# Review of a minibinder against a Paraburkholderia copper chaperone

A phenylalanine, sharing a helix with two other aromatic rings, was the most distinctive residue of the site on this Paraburkholderia copper chaperone.

Target sequence: MKSRRKHSAKVRKVFNRYFDGRAKMKFSVKEAIHSDDISRIERAMKSVDGDAKVDVNVTTNTVSVDSWLMPEEFFVAFYDEDYNVGILEA

Starting binder, 88 residues: MSEFKKFVENLLDELVEDVKKAKSLEELVEKINYVMEVKKKITEILVEALREDPDLKDEVVAIFRILREARKKLEDNFEDFVEEYLLQ

Predicted structure:
């Protein structure tokens, strides 16, 4: 795969606004999440979309993500960080 | 589920190649929108399947990676077309 990192980031922003709609997603985490998981999860979600609004709720063991990107992008990011998640809202 | 993965892979390969055949920006946008709608329907199917059977997680992730790669190809095609179109 040819990576054009500078151009791909710019194209992704334009592409997102043109072809996607902003959506709220909610994920359940199978493992109990603690306060020290918050920053790790936030970094993982923001590594996918730096403009994502992320809310980690340790009481309900859920993560809410508001982004222009589709749930599959974030699901893979959870998987890569060894979190078992289900998709509650997409 | 491995049959579904192959189906998705082949379908998206065909649709992405069809996007390359666009001869106008209007046609390009239409073809990309179609692929994005197909991706959305596949995602809905996978989310429902995973809810019903969590043991499908690894295959669902593999298919999500296929969807992500297809999107990257669409982004590349879109950029290439726009640059070429504006140069003309």
């Amino acid at each position: 795969m040819k990576s054009r990192r500078k151009h791909s980031a710019k194209v992704r922003k334009v592409f997102n606004r043109y072809f996607d709609g902003r959506a709220k997603m909610k994920f359940s985490v199978k493992e109990a999440i603690h306060s020290d998981d918050i920053s790790r999860i936030e970094r993982a979600m923001k590594s996918v979309d730096g403009d994502a609004k992320v809310d980690v709720n340790v009481t309900t063991n859920t993560v809410s993500v508001d982004s222009w990107l589709m749930p599959e992008e974030f699901f893979v990011a959870f998987y890569d960080e060894d979190y078992n998640v289900g998709i509650l809202e997409a | 589920m491995s049959e579904f993965k192959k189906f998705v892979e082949n379908l998206l390969d065909e649709l992405v190649e069809d996007v390359k055949k666009a001869k106008s920006l209007e046609e390009l946008v239409e073809k990309i929108n179609y692929v994005m709608e197909v991706k959305k329907k596949i995602t809905e199917i996978l989310v429902e399947a995973l809810r019903e059977d969590p043991d499908l997680k690894d295959e669902v992730v593999a298919i999500f990676r296929i969807l992500r790669e297809a999107r990257k190809k669409l982004e590349d095609n879109f950029e290439d077309f726009v640059e070429e179109y504006l140069l003309q």

That residue was target F15, and its aromatic neighbours were Y18 and F19. All structures and binding outcomes here were computed, and none was measured in an experiment. Each mutant was made from and compared with the template, meaning the best design so far, and its swaps were kept only if it became the new template. The starting binder had no reliably predicted position on the target.

1. F64K gave a poorer predicted binder. The swap put a flexible, positive side chain in place of an aromatic ring on the binder's third helix. Neither version was placed confidently on the target, so no contact could explain the loss.

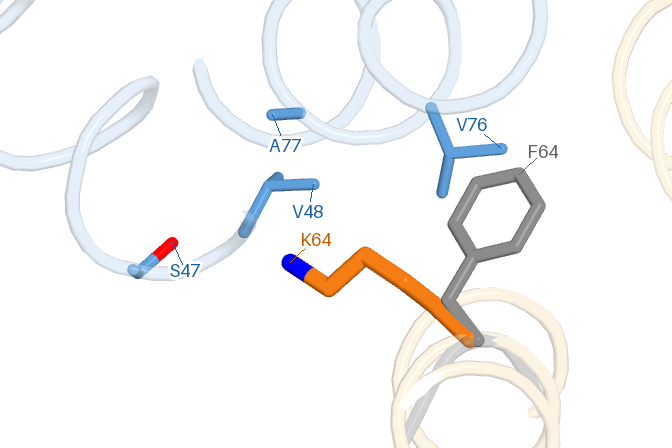
Binder F64K near target S47, V48, V76 and A77, with the old binder laid onto the new pose (old side chain gray, new one orange, target residues blue). In every panel, a dashed line is a polar contact in that particular model; a bond that most other predictions lack is treated as absent in the text.

2. F64E with F78Y scored below the template. Both swaps made the third helix more polar, one with a carboxylate and the other with a hydroxyl. The pose remained uncertain, and their effects could not be separated.

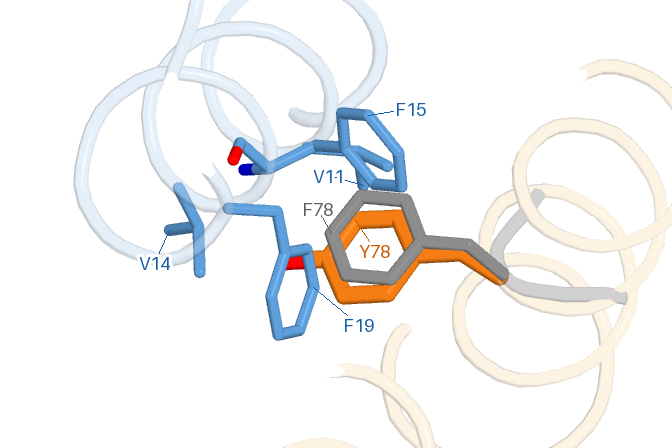
Binder F78Y near target V11, V14, F15 and F19, with the old binder laid onto the new pose.

3. V29M left predicted binding about the same. A longer, more flexible hydrophobic side chain on the second helix still left the binder without a settled position.

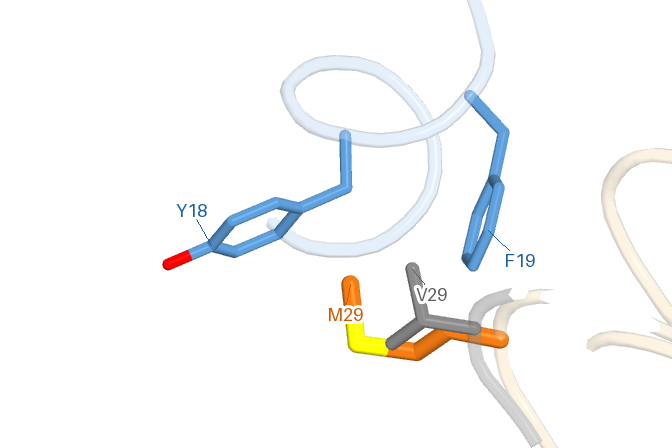
Binder V29M with target Y18 and F19.

4. T43F brought a large predicted gain and became the template. With threonine at this second-helix position, the binder had no dependable pose. With phenylalanine it had one, and the ring rested against target P71, E72 and I87. Proline, isoleucine and the carbon stem of glutamate offer nonpolar surface, which a broad ring probably covered far better than a small polar side chain could.

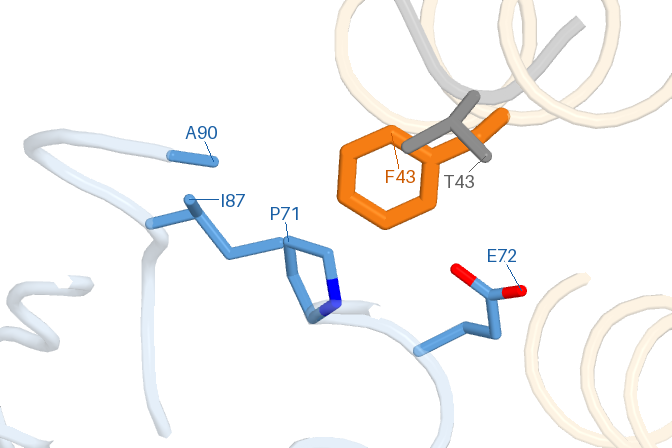
Binder T43F with target P71, E72, I87 and A90.

5. F7Y scored level with the template. Neither ring at this first-helix position kept in contact with the target, so the added hydroxyl apparently had little bearing on the interface.

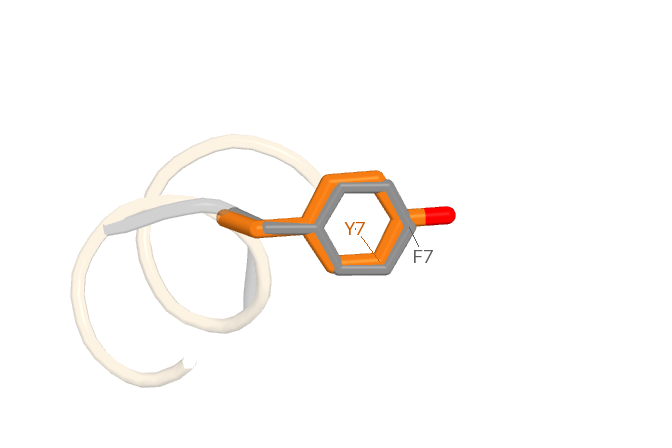
Binder F7Y, with no target residue close enough to draw.

6. F64Y was expected to hurt binding. The phenylalanine lay against target E72 and F75, and so did the tyrosine, so the contacts alone did not explain the loss. One possibility was that the hydroxyl was partly buried without a good hydrogen-bond partner.

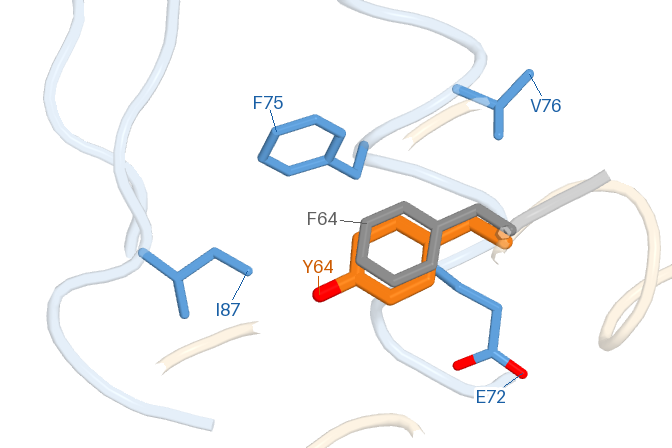
Binder F64Y with target E72, F75, V76 and I87.

7. E79D made no clear difference to predicted binding. On the third helix, glutamate reached target H7 and V11, while aspartate, one carbon shorter, reached only V11. With the charge preserved, the histidine contact seemed dispensable.

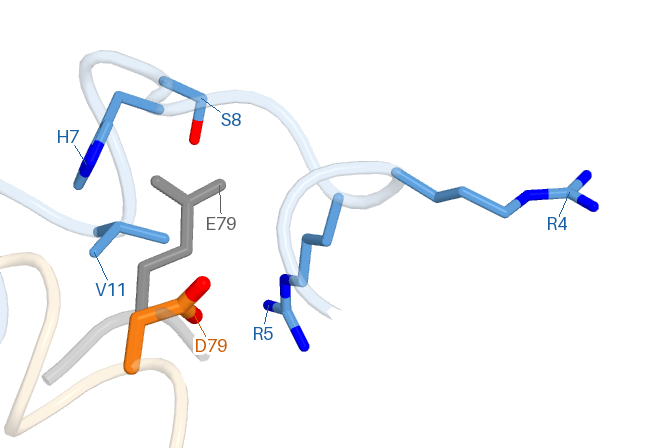
Binder E79D with target R4, R5, H7, S8 and V11.

8. D80S was predicted to be neutral. The binder's aspartate had formed a salt bridge with target R4, whereas serine found no lasting partner. That bridge probably contributed little, as is common for charge pairs that water can reach.

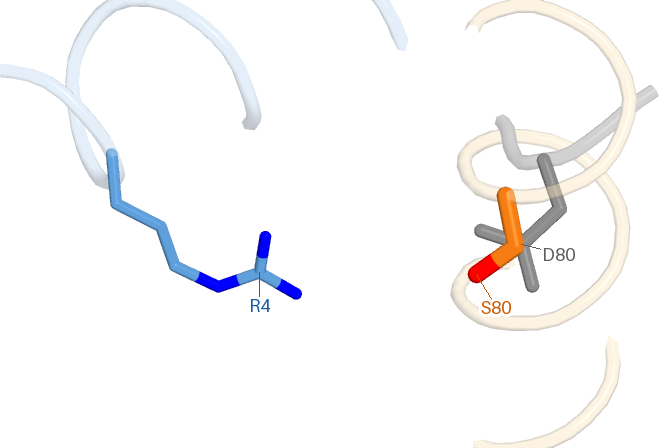
Binder D80S with target R4.

9. With F43I and F78Y, predicted binding was weaker. Isoleucine touched target M70 instead of the P71, E72 and I87 patch that the ring had covered. At binder position 78, tyrosine kept target V11, F15 and F19 but lost V14. The branched isoleucine may have fitted poorly, or the hydroxyl may have been unwelcome on a hydrophobic surface, but neither swap was tested alone.

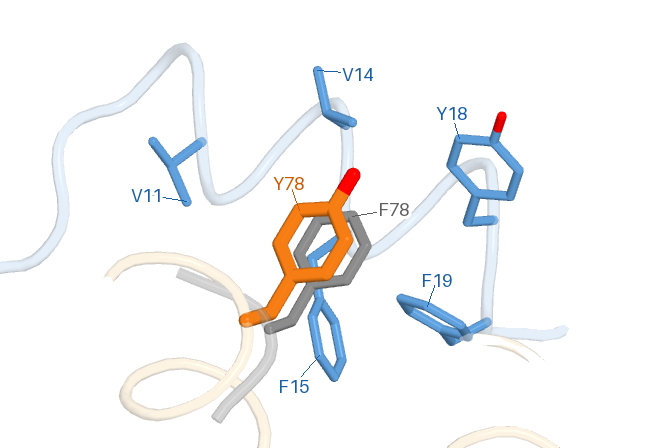
Binder F78Y with target V11, V14, F15, Y18 and F19.

10. R65K with D80N scored about the same as the template. Lysine stayed against target V76 but lacked the arginine's salt bridge to target D80. At the binder's own position 80, asparagine gave up the bridge to target R4, as serine had. Neither charge pair appeared essential.

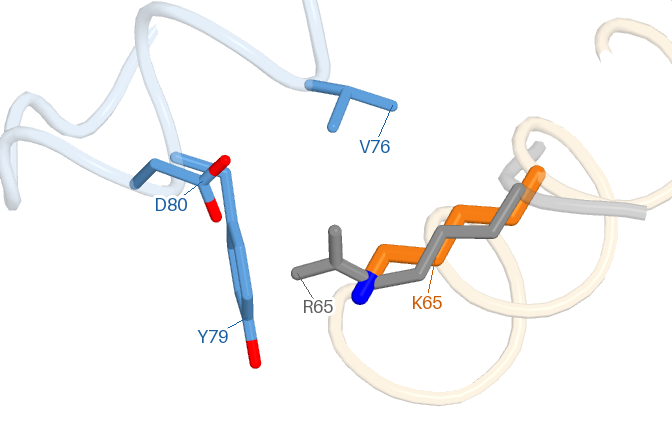
Binder R65K with target V76, Y79 and D80.

11. K39L with L67A produced a far poorer predicted binder. The original residues converged on target E72, with the lysine pairing with its charge from the second helix and the leucine pressing against it from the third. The mutant could no longer be placed with confidence. Removing both charge and bulk around that glutamate probably undid an anchor, although each swap's share was unknown.

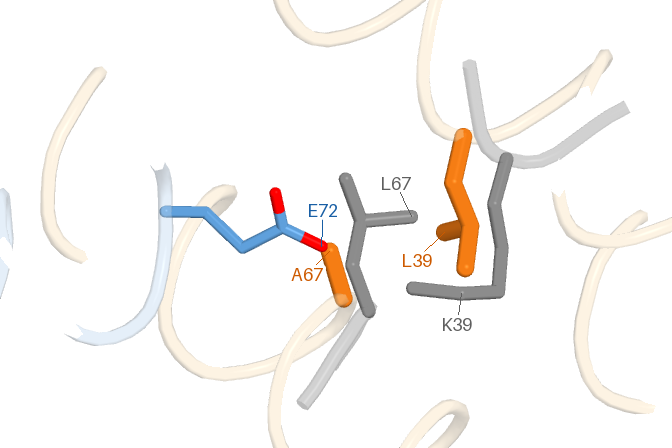
Binder K39L and L67A with target E72.

12. K39R was a predicted loss. Arginine kept the salt bridge that lysine had made with target E72, so no missing contact accounted for the result. Its broader, flat guanidinium group may have fitted less well, which suggested that positive charge alone was not enough here.

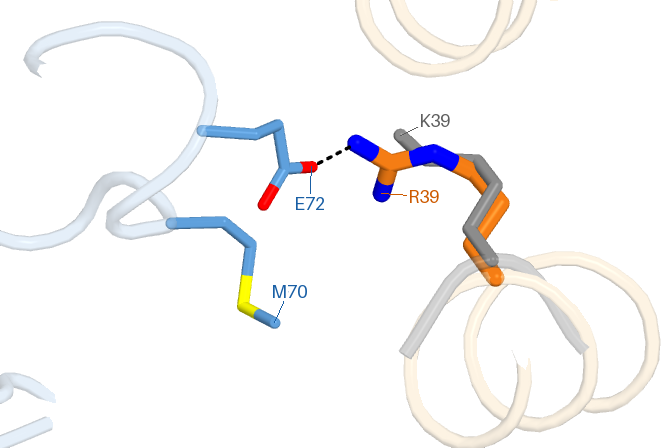
Binder K39R with target M70 and E72.

13. K72R with E83L scored above the template and replaced it. Neither original residue, both on the third helix, had held a steady contact. The arginine formed a salt bridge with target E73, while the leucine stayed without a regular partner. Elsewhere, binder D76 came to lie against target R5 and pair with its charge. Better charge matching may have helped, but neither swap could be credited individually.

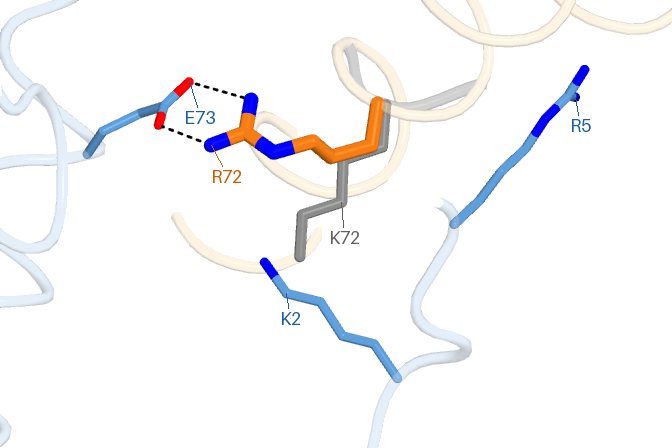
Binder K72R with target K2, R5 and E73.

14. K57T with E75A made predicted binding stronger, and this mutant became the template. Threonine lay against target Y79, as lysine had. Alanine gave up the glutamate's salt bridge to target R12 but sat against that arginine and kept the contact with target F15. The surrounding polar contacts rearranged. Binder D76 moved from target R5 to R12, binder R71 took over target E73 from binder R72, and binder E79 gained a hydrogen bond to target S8. A small, helix-favoring alanine may have let the helices settle together, although its effect was not isolated from the threonine's.

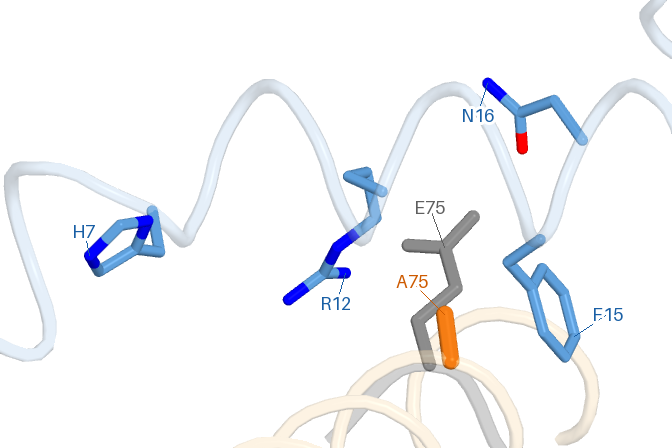
Binder E75A with target H7, R12, F15 and N16.

15. L74A scored below the template. The third-helix leucine had rested against target F15, which alanine only grazed. The shorter side chain probably left part of that ring uncovered, giving up useful hydrophobic burial.

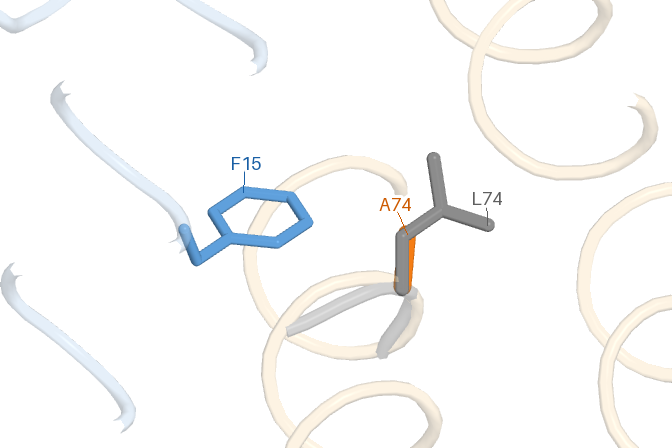
Binder L74A with target F15.

16. L74A with D76Q was expected to hurt. Alanine did stay in contact with target F15 this time, but glutamine lost the aspartate's salt bridge to target R12. Binder A75 and E79 also parted from that arginine, hinting that D76 helped to position it. Since L74A had been a predicted loss by itself, any separate cost of D76Q remained uncertain.

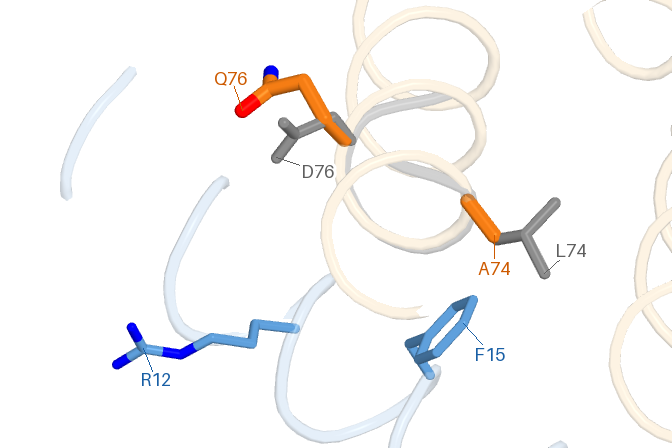
Binder L74A and D76Q with target R12 and F15.

17. V8S with V29M brought no clear predicted change. Binder position 8, on the first helix, engaged the target in neither form. Methionine met target Y18 and F19 just as valine had, and binder L87 picked up a contact with target R4. Valine seemed already large enough for those rings.

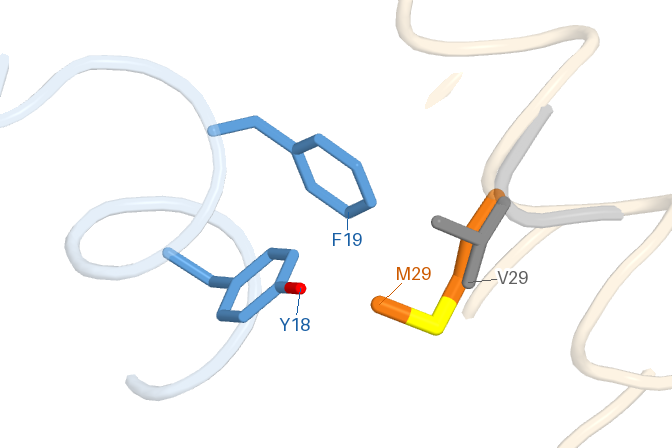
Binder V29M with target Y18 and F19.

The best design overall was mutant 14, which carried T43F, K57T, K72R, E75A and E83L. It was a far better predicted binder than the starting design, with a confidently modelled interface formed by its second and third helices.

Final sequence: MSEFKKFVENLLDELVEDVKKAKSLEELVEKINYVMEVKKKIFEILVEALREDPDLTDEVVAIFRILREARRKLADNFEDFVLEYLLQ

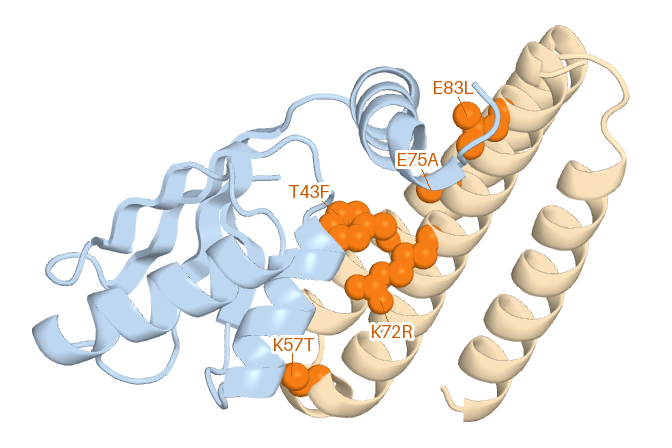
The whole final complex, with the target pale blue, the binder pale orange and the side chains that differ from the start shown as orange spheres.

The predictions favored a binder that covered two hydrophobic patches on this target. At the patch around target P71, F75 and I87, the clearest preference was for phenylalanine at binder position 43, the only swap that improved the prediction on its own. Position 64 also favored phenylalanine, even over tyrosine. The adjoining target E72 was best served by lysine at binder position 39, alongside leucine at 67, although that leucine was never tested separately.

At the aromatic patch around target F15, the predictions preferred leucine to alanine at binder position 74. Binder V29, I32, M36 and F78 supplied further nonpolar cover, and A75 sat against target R12 and F15. Acidic side chains at binder positions 76 and 79 complemented target R12, while binder R71 paired with target D20 and E73. These supporting roles rested mainly on modelled contacts.

The predictions argued against shrinking binder position 74, adding a hydroxyl at 64, using arginine at 39 and, above all, removing the charge at 39 together with the bulk at 67. Isoleucine at 43 combined with tyrosine at 78 was also disfavored. The swaps tried at binder positions 7, 8, 29, 65, 79 and 80 changed little, even where they removed a salt bridge. What the predictions rewarded most consistently was close hydrophobic cover of both patches, with a lysine facing target E72.